# Substitutions in a nanobody against a cyanobacterial antitoxin

The target is an addiction module antitoxin from Cyanophyceae, or possibly one domain of it.

Target sequence: MLTDDKPVQVVLSELFLKEIKDLAKSYRSVRKDILPLINKLSNGEIIGVRLQGFDYEVYKVRVKNSDNKKGASGGYRVIYYVKTTDFIVLSNIYSKSDYENIDDSLIEKSIQQYLENLENNL

Starting nanobody (VHH): QVQLVETGGGLVQAGGSLRLSCAASGSISDIKWLGWFRQAPGKEREFVATILTDIDLTYYADSVKGRFTISRDNGKNMVYLQMHSLKPEDTAIYYCAALRISLVNSNEGRGYWGQGTQVTVSS

Predicted complex (target, then binder):
Amino acid sequence: MLTDDKPVQVVLSELFLKEIKDLAKSYRSVRKDILPLINKLSNGEIIGVRLQGFDYEVYKVRVKNSDNKKGASGGYRVIYYVKTTDFIVLSNIYSKSDYENIDDSLIEKSIQQYLENLENNL
Amino acid sequence: QVQLVETGGGLVQAGGSLRLSCAASGSISDIKWLGWFRQAPGKEREFVATILTDIDLTYYADSVKGRFTISRDNGKNMVYLQMHSLKPEDTAIYYCAALRISLVNSNEGRGYWGQGTQVTVSS
């Protein structure tokens, strides 16, 4: 159903912000590289592979690393979850060059920290 | 508890440039989002640009991409909107806004707002 004209709101978790800062030390363009993903999510496009084992709709998606000439094989992985039809939270980001995967416990921790912050700030 | 004051508005010819400033004061340590909205007469307020303070991530509305640049100083008390290649459709009251969450694309402002500054672009 693409009759909803309102953009989906995209929020960055505290852990995602920390991970961006860390990645920026090696990959200066990481902030620019995530913008195409943010644009797609804002338009309501759900992309990537759904991860199993979570109570939430959690996805992993590939993002090009423009500072790494290996293309998508050396790109970033972004973990995000869908909170509502209008709300997406970017949970984690890592470079495939640094990690094959990240632990589900880190993802769950990032989601729980965000949910606690949202309730406390509303 | 947060005050925002916009300056730099005015009248400019189409194709011209203008730089808006927003001075933030008060309890600003927990502000995670700073940005600009605008409202033309008879239209709904629309998002223009944002900067997330923790990582300096910038995000722009499609209508201003490539023409406008948001930035802030190292002191984190000032945010700027540099506008180039201005068009008559950019005519609006421009508002500075602040939020306590890291929301990249805001449809509607929650939090703190300035009084606005008028930008008029003549053809």

The site combines a strand, around target Q9 to L12, with helices bearing L17, I20, L35 and I38. The binder's CDR3 pairs with the strand through backbone hydrogen bonds, while CDR2 rests against the helices. Numbering is sequential along each chain and follows no antibody scheme.

All structures here are predicted, and every binding outcome is computed from them rather than measured. Each trial modifies the baseline, the best design so far, and substitutions are always in the binder.

## Trial 1

L34M/V104I/N107P is predicted to be deleterious. Binder V104 has a backbone hydrogen bond with target V10 and contacts I38, whereas I104 loses both and lies against target L12. Binder N105 also loses its bond to target S42. Disrupted strand pairing is a plausible cause, though no single substitution can be blamed.

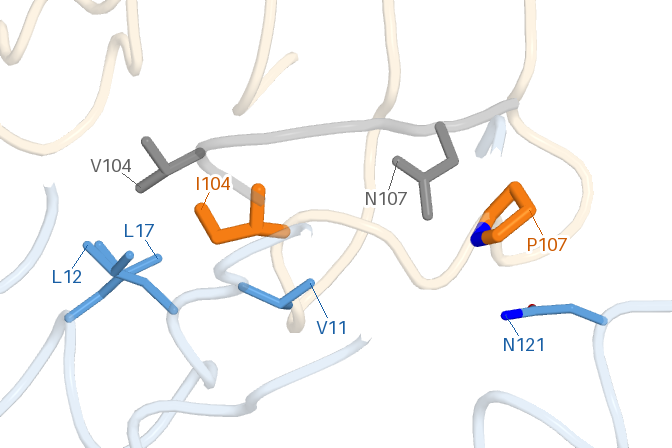
V104I and N107P near target V11, L12, L17 and N121, with the old binder laid onto the new pose (old side chains gray, new ones orange, target residues blue). The close-ups each come from a single predicted structure, whose polar contacts are dashed; some don't hold up in repeat predictions, and the text doesn't count them.

## Trial 2

With D54E/D56G/V104I, the modelled interaction gets weaker. This time binder I104 keeps the backbone bond and nestles against target V10 and I38. Binder D54 rests on target L17, but the longer E54 only grazes L17 and K21. That looser fit may contribute, as may extra loop flexibility from G56.

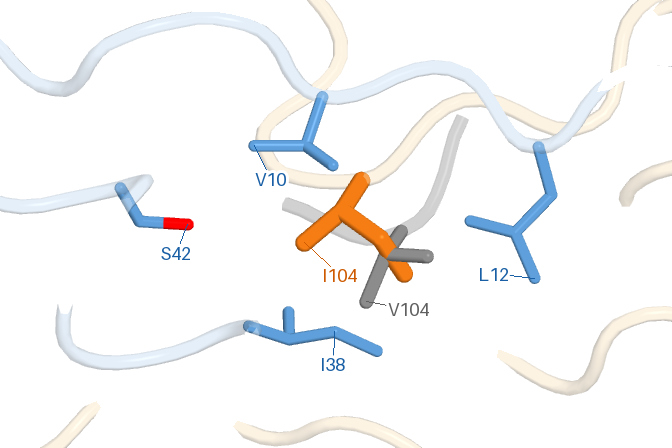
V104I with target V10, L12, I38 and S42.

## Trial 3

S102A/V104I/E108G is predicted to be beneficial and becomes the baseline. Binder A102 and I104 retain the backbone bonds to target L12 and V10, and the larger isoleucine reaches L12 as well as I38. Binder L57 gains contact with target I34, while position 108 has no stable contact before or after. Added hydrophobic packing may outweigh the lost bond between binder N105 and target S42.

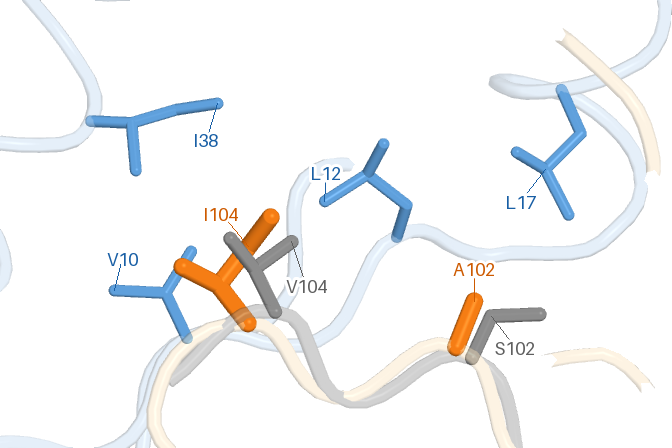
V104I and S102A with target V10, L12, L17 and I38.

## Trial 4

For I101E/L103A the predicted effect is positive, and both are carried forward. Binder E101 keeps the isoleucine's contact with target V11 and adds packing and a hydrogen bond with Y114. Glutamate seems suited here, offering methylenes to the valine and a polar tip to the tyrosine. Binder A103 gives up target V11 but still meets Q9, and binder N105 gains a bond to the backbone of target S42. The two substitutions' contributions cannot be separated.

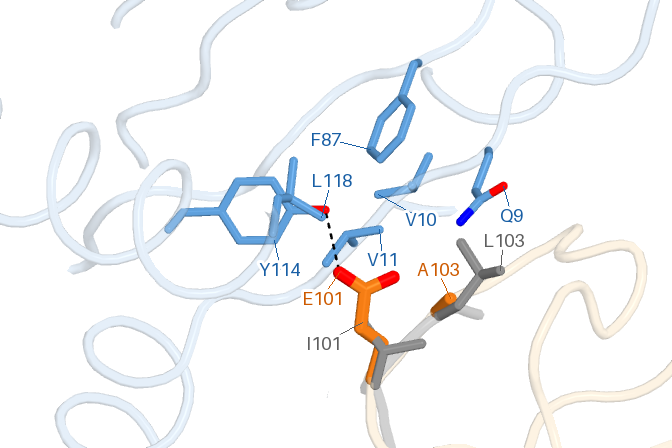
I101E and L103A with target Q9, V10, V11, F87, Y114 and L118.

## Trial 5

L52I/D56G is predicted to be severely damaging. In the baseline, binder L52 lies against target L12 and D56 has no lasting contact. The variant cannot be placed reliably, so its contacts offer no explanation. A beta-branched residue and a flexible glycine might together reshape CDR2.

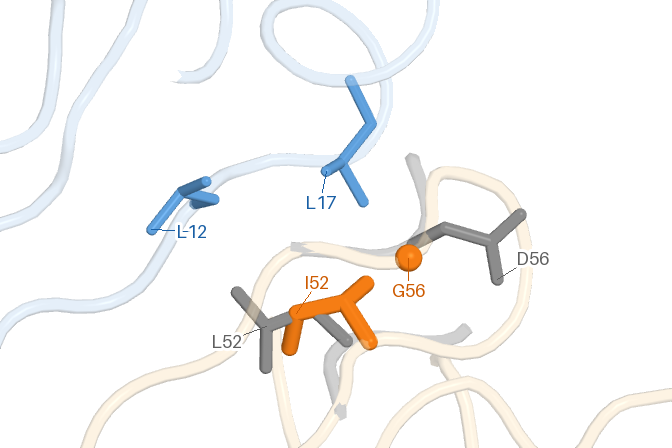
L52I and D56G laid onto the baseline pose, near target L12 and L17.

## Trial 6

T53L/D54E is much less likely to bind, by the model. Binder E54 keeps target L17 and gains a salt bridge with K21, while position 53 stays off the target. However, binder L52, E101 and A102 lose their packing against target L12, Y114 and L17, respectively. The new charge pair apparently cannot make up for those losses.

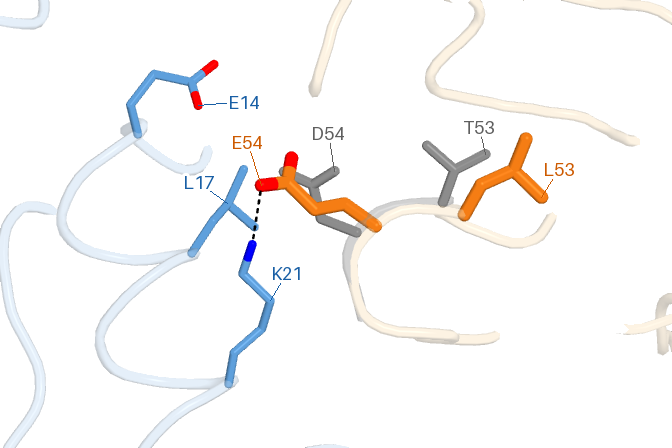
D54E and T53L with target E14, L17 and K21.

## Trial 7

The predicted effect of D54E/S106F/N107P is negative. Binder E54 only brushes target L17, where D54 sits snugly, and F106 finds little to bury its ring against. Binder P107 now meets target Q9, but binder A103 leaves it, and the bond from binder N105 to target S42 disappears. These losses may outweigh binder I104's added contact with target V10 and L12.

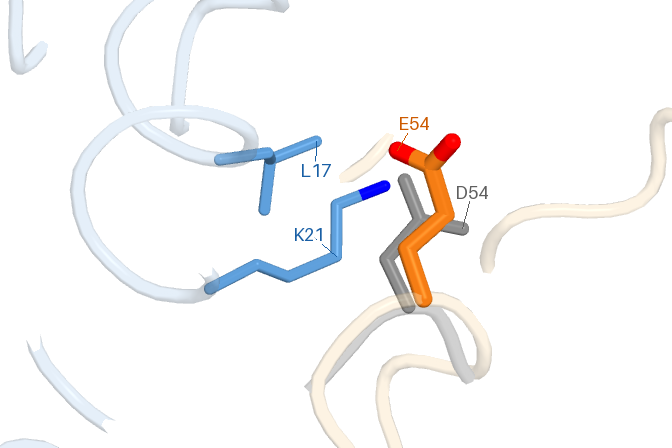
D54E with target L17 and K21.

## Trial 8

T53L/G109I is predicted to be neutral, so the baseline stays. Neither position holds a contact with the target before or after, which may explain the tolerance. Binder A103 loses its packing against target Q9 at no evident cost.

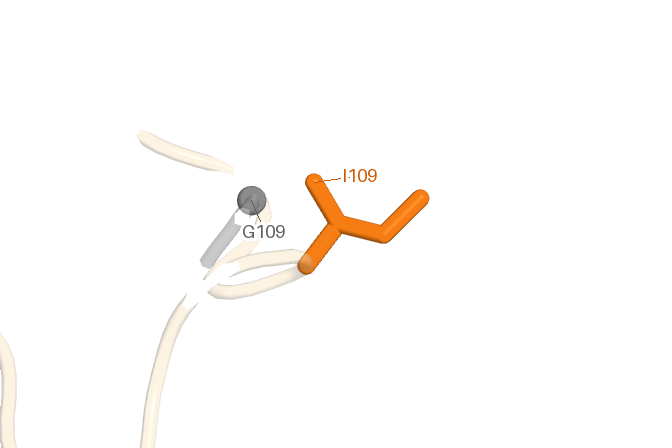
G109I, with no target residue close enough to be drawn.

## Trial 9

The modelled interaction gets weaker with D54E/N107P. Binder E54 keeps target L17 and forms a salt bridge with K21, but also brings its negative charge close to target E14. Binder P107 merely skims target Q9, and binder N105 loses its bond to target S42. Both repulsion and an altered CDR3 could contribute.

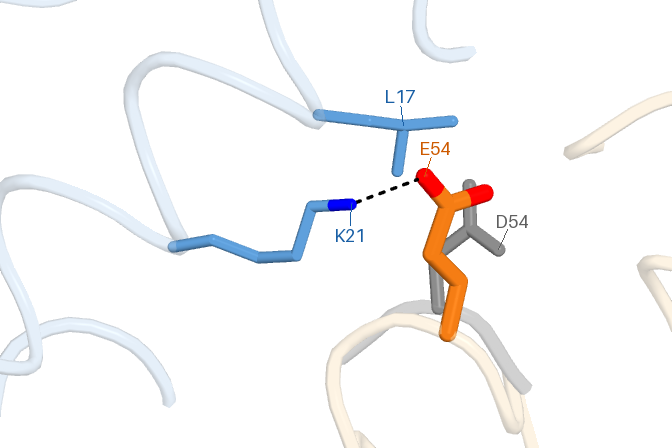
D54E beside target L17 and K21.

## Trial 10

D54E/L99V is predicted to be strongly deleterious. Binder D54 contacts target L17 in the baseline, while L99 has no stable target partner. The model finds no dependable placement for the variant, leaving the cause open.

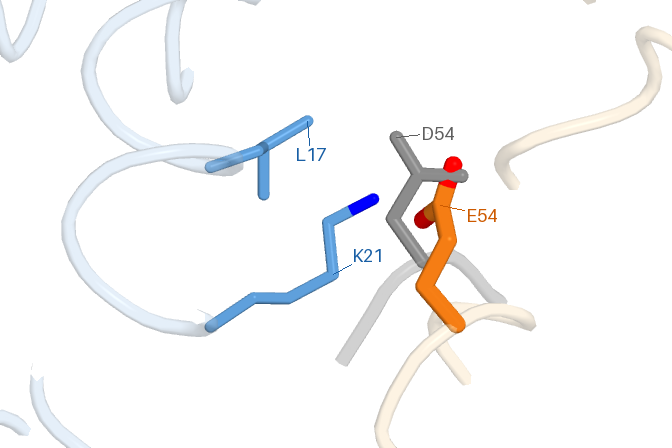
D54E laid onto the baseline pose, near target L17 and K21.

## Trial 11

T53L/N107P/G109I is less likely to bind, by the model. It differs from the neutral variant of trial 8 only by N107P, which points to the proline in this setting. None of the substituted positions engages the target, yet binder N105 again loses its bond to target S42. Proline may act indirectly by restricting the CDR3 backbone.

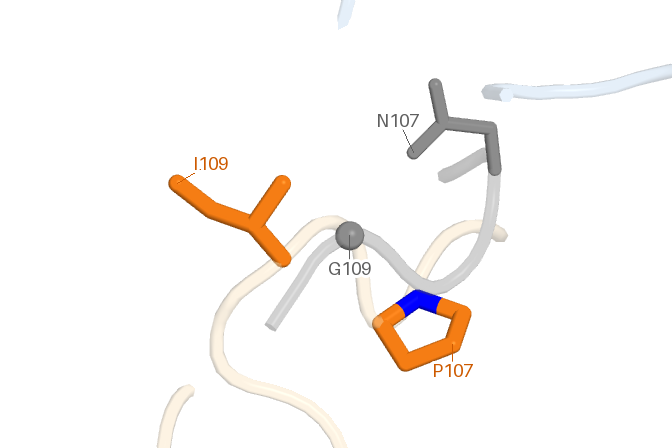
N107P and G109I, with the old binder laid onto the new pose and no target residue close enough to be drawn.

## Trial 12

For L57V/A102P the predicted effect is strongly negative. In the baseline, binder L57 lies against target R31 and L35, and binder A102 pairs with the backbone of target L12. No trustworthy complex emerges, so any explanation is tentative: valine may fall short of the helix, and proline lacks the amide hydrogen used in strand pairing.

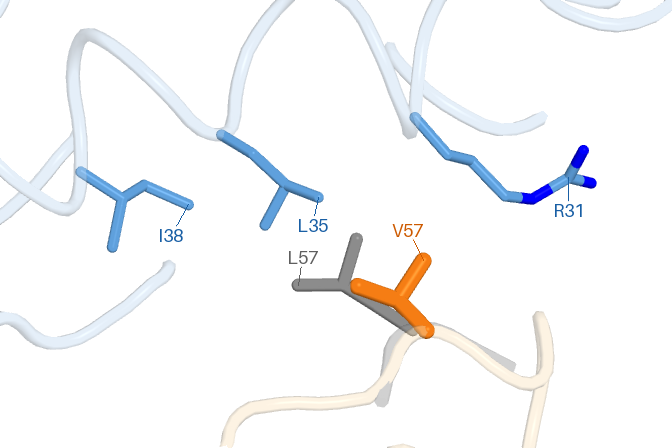
L57V laid onto the baseline pose, near target R31, L35 and I38.

## Trial 13

R100V/A102I is predicted to be highly damaging. Binder R100 and A102 ordinarily touch target L122 and L17, but the variant's placement is too uncertain to compare contacts. Valine might lose the arginine's reach, and isoleucine might distort the paired strands.

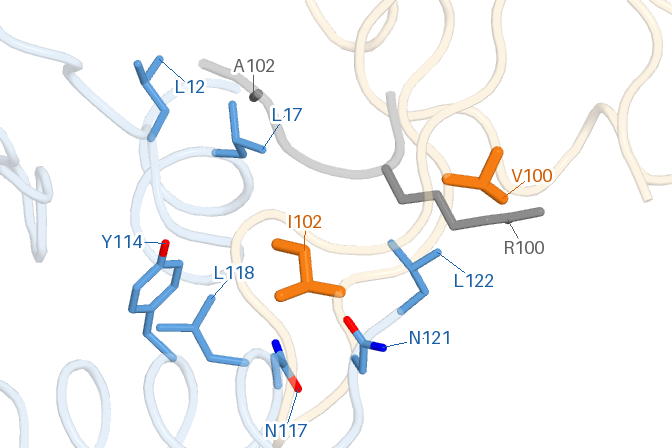
A102I and R100V laid onto the baseline pose, near target L12, L17, Y114, L118 and L122.

## Trial 14

L52I/S106F/N107P is predicted to be deleterious. The binder shifts on the target, and I52 loses the leucine's contact with target L12, only grazing L17. Binder F106 and P107 make glancing contacts at most. Lost packing, together with the missing bond from binder N105 to target S42, may account for the decline.

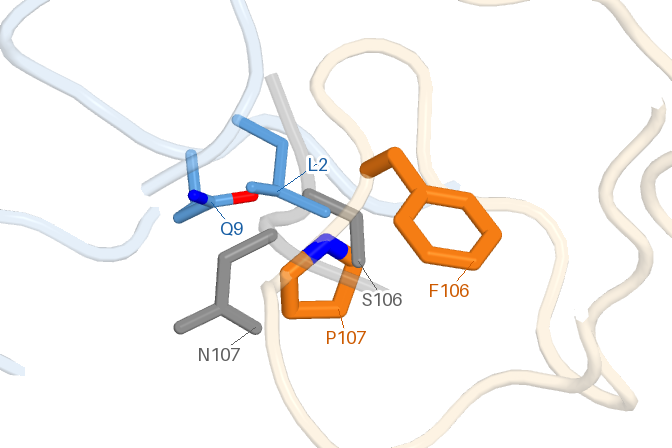
S106F and N107P with target L2 and Q9.

## Trial 15

With R100N/A102Y/A103F, the modelled interaction gets much weaker. Binder Y102 preserves the backbone bond to target L12, and binder F103 extends from target Q9 to V11 and F87. But binder N100 no longer reaches target L122, and binder E101 loses both its packing and its hydrogen bond with target Y114. Releasing the target's C-terminal region seems to cost more than the aromatic rings return.

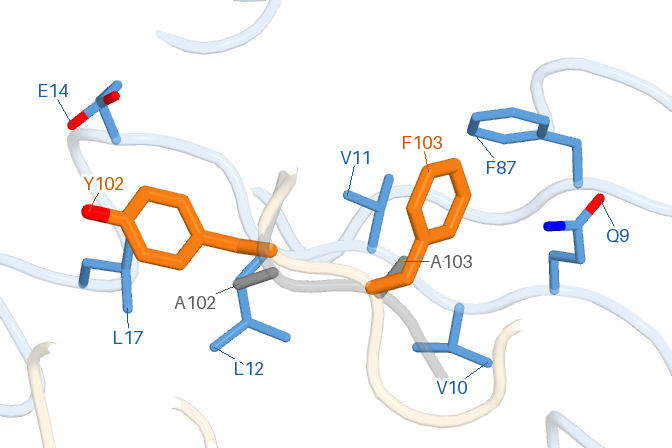
A102Y and A103F with target Q9, V11, L12, L17 and F87.

## Trial 16

L52M/I104V is far less likely to bind, by the model. Local contacts hardly explain this: binder M52 keeps target L12 and adds L17, while binder V104 retains target V10 and I38. Elsewhere, binder E101 and A102 lose packing against target Y114 and L17, and binder N105 loses its bond to target S42, suggesting that CDR3 is seated less well.

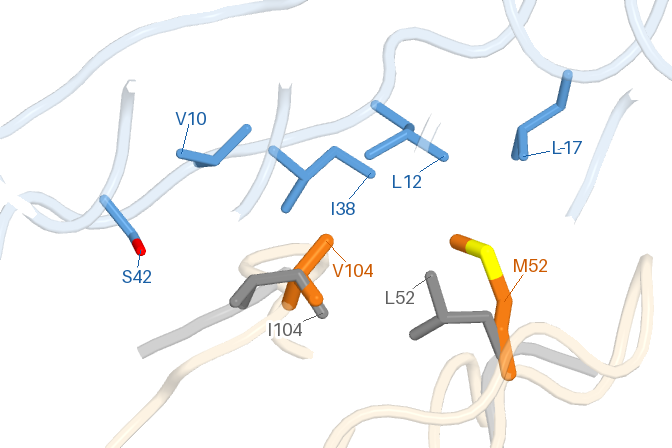
I104V and L52M with target V10, L12, L17, I38 and S42.

## The resulting design

The best design overall comes from trial 4 and carries I101E/S102A/L103A/V104I/E108G. It is predicted to be more likely to bind than the starting nanobody, and its interface is modelled with confidence.

Final sequence: QVQLVETGGGLVQAGGSLRLSCAASGSISDIKWLGWFRQAPGKEREFVATILTDIDLTYYADSVKGRFTISRDNGKNMVYLQMHSLKPEDTAIYYCAALREAAINSNGGRGYWGQGTQVTVSS

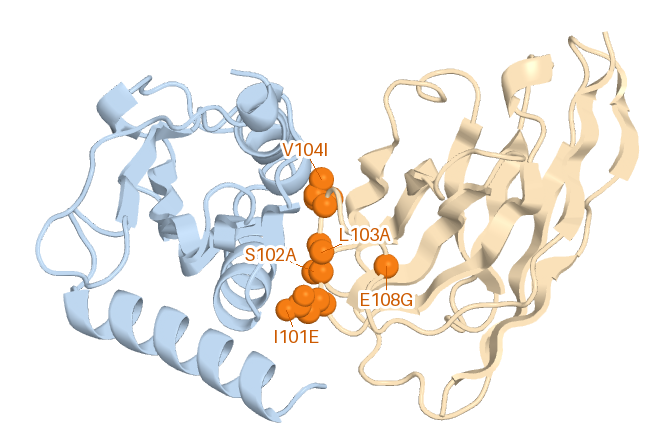
The whole final complex, with the target pale blue, the binder pale orange and side chains that differ from the start as orange spheres.

## What this target wants from a binder

The predictions favor a CDR3 that pairs with the target strand, joining the backbones of binder positions 102 and 104 to target L12 and V10. The preferred combination has small alanines at 102 and 103 and a hydrophobic isoleucine at 104 against target I38. On one side, polar binder N105 bonds to the backbone of target V8 and S42. On the other, the long side chains of binder R100 and E101 reach target L122 and Y114.

In CDR2, the predictions favor aliphatic side chains: L52 against target L12, I55 against target L17 and I20, and L57 against target R31 and L35. The short binder D54 fits beside target L17, and binder Y59 supplies a hydrogen bond to target N39.

They disfavor proline at binder 107 and every tested combination containing D54E, even those that gain a salt bridge. Variants that replace binder L52 or R100, or put proline or a bulky residue at 102, also fare poorly, although none of these changes is isolated. Overall, the model favors keeping the strand pairing and its flanking contacts intact over trading them for new ones.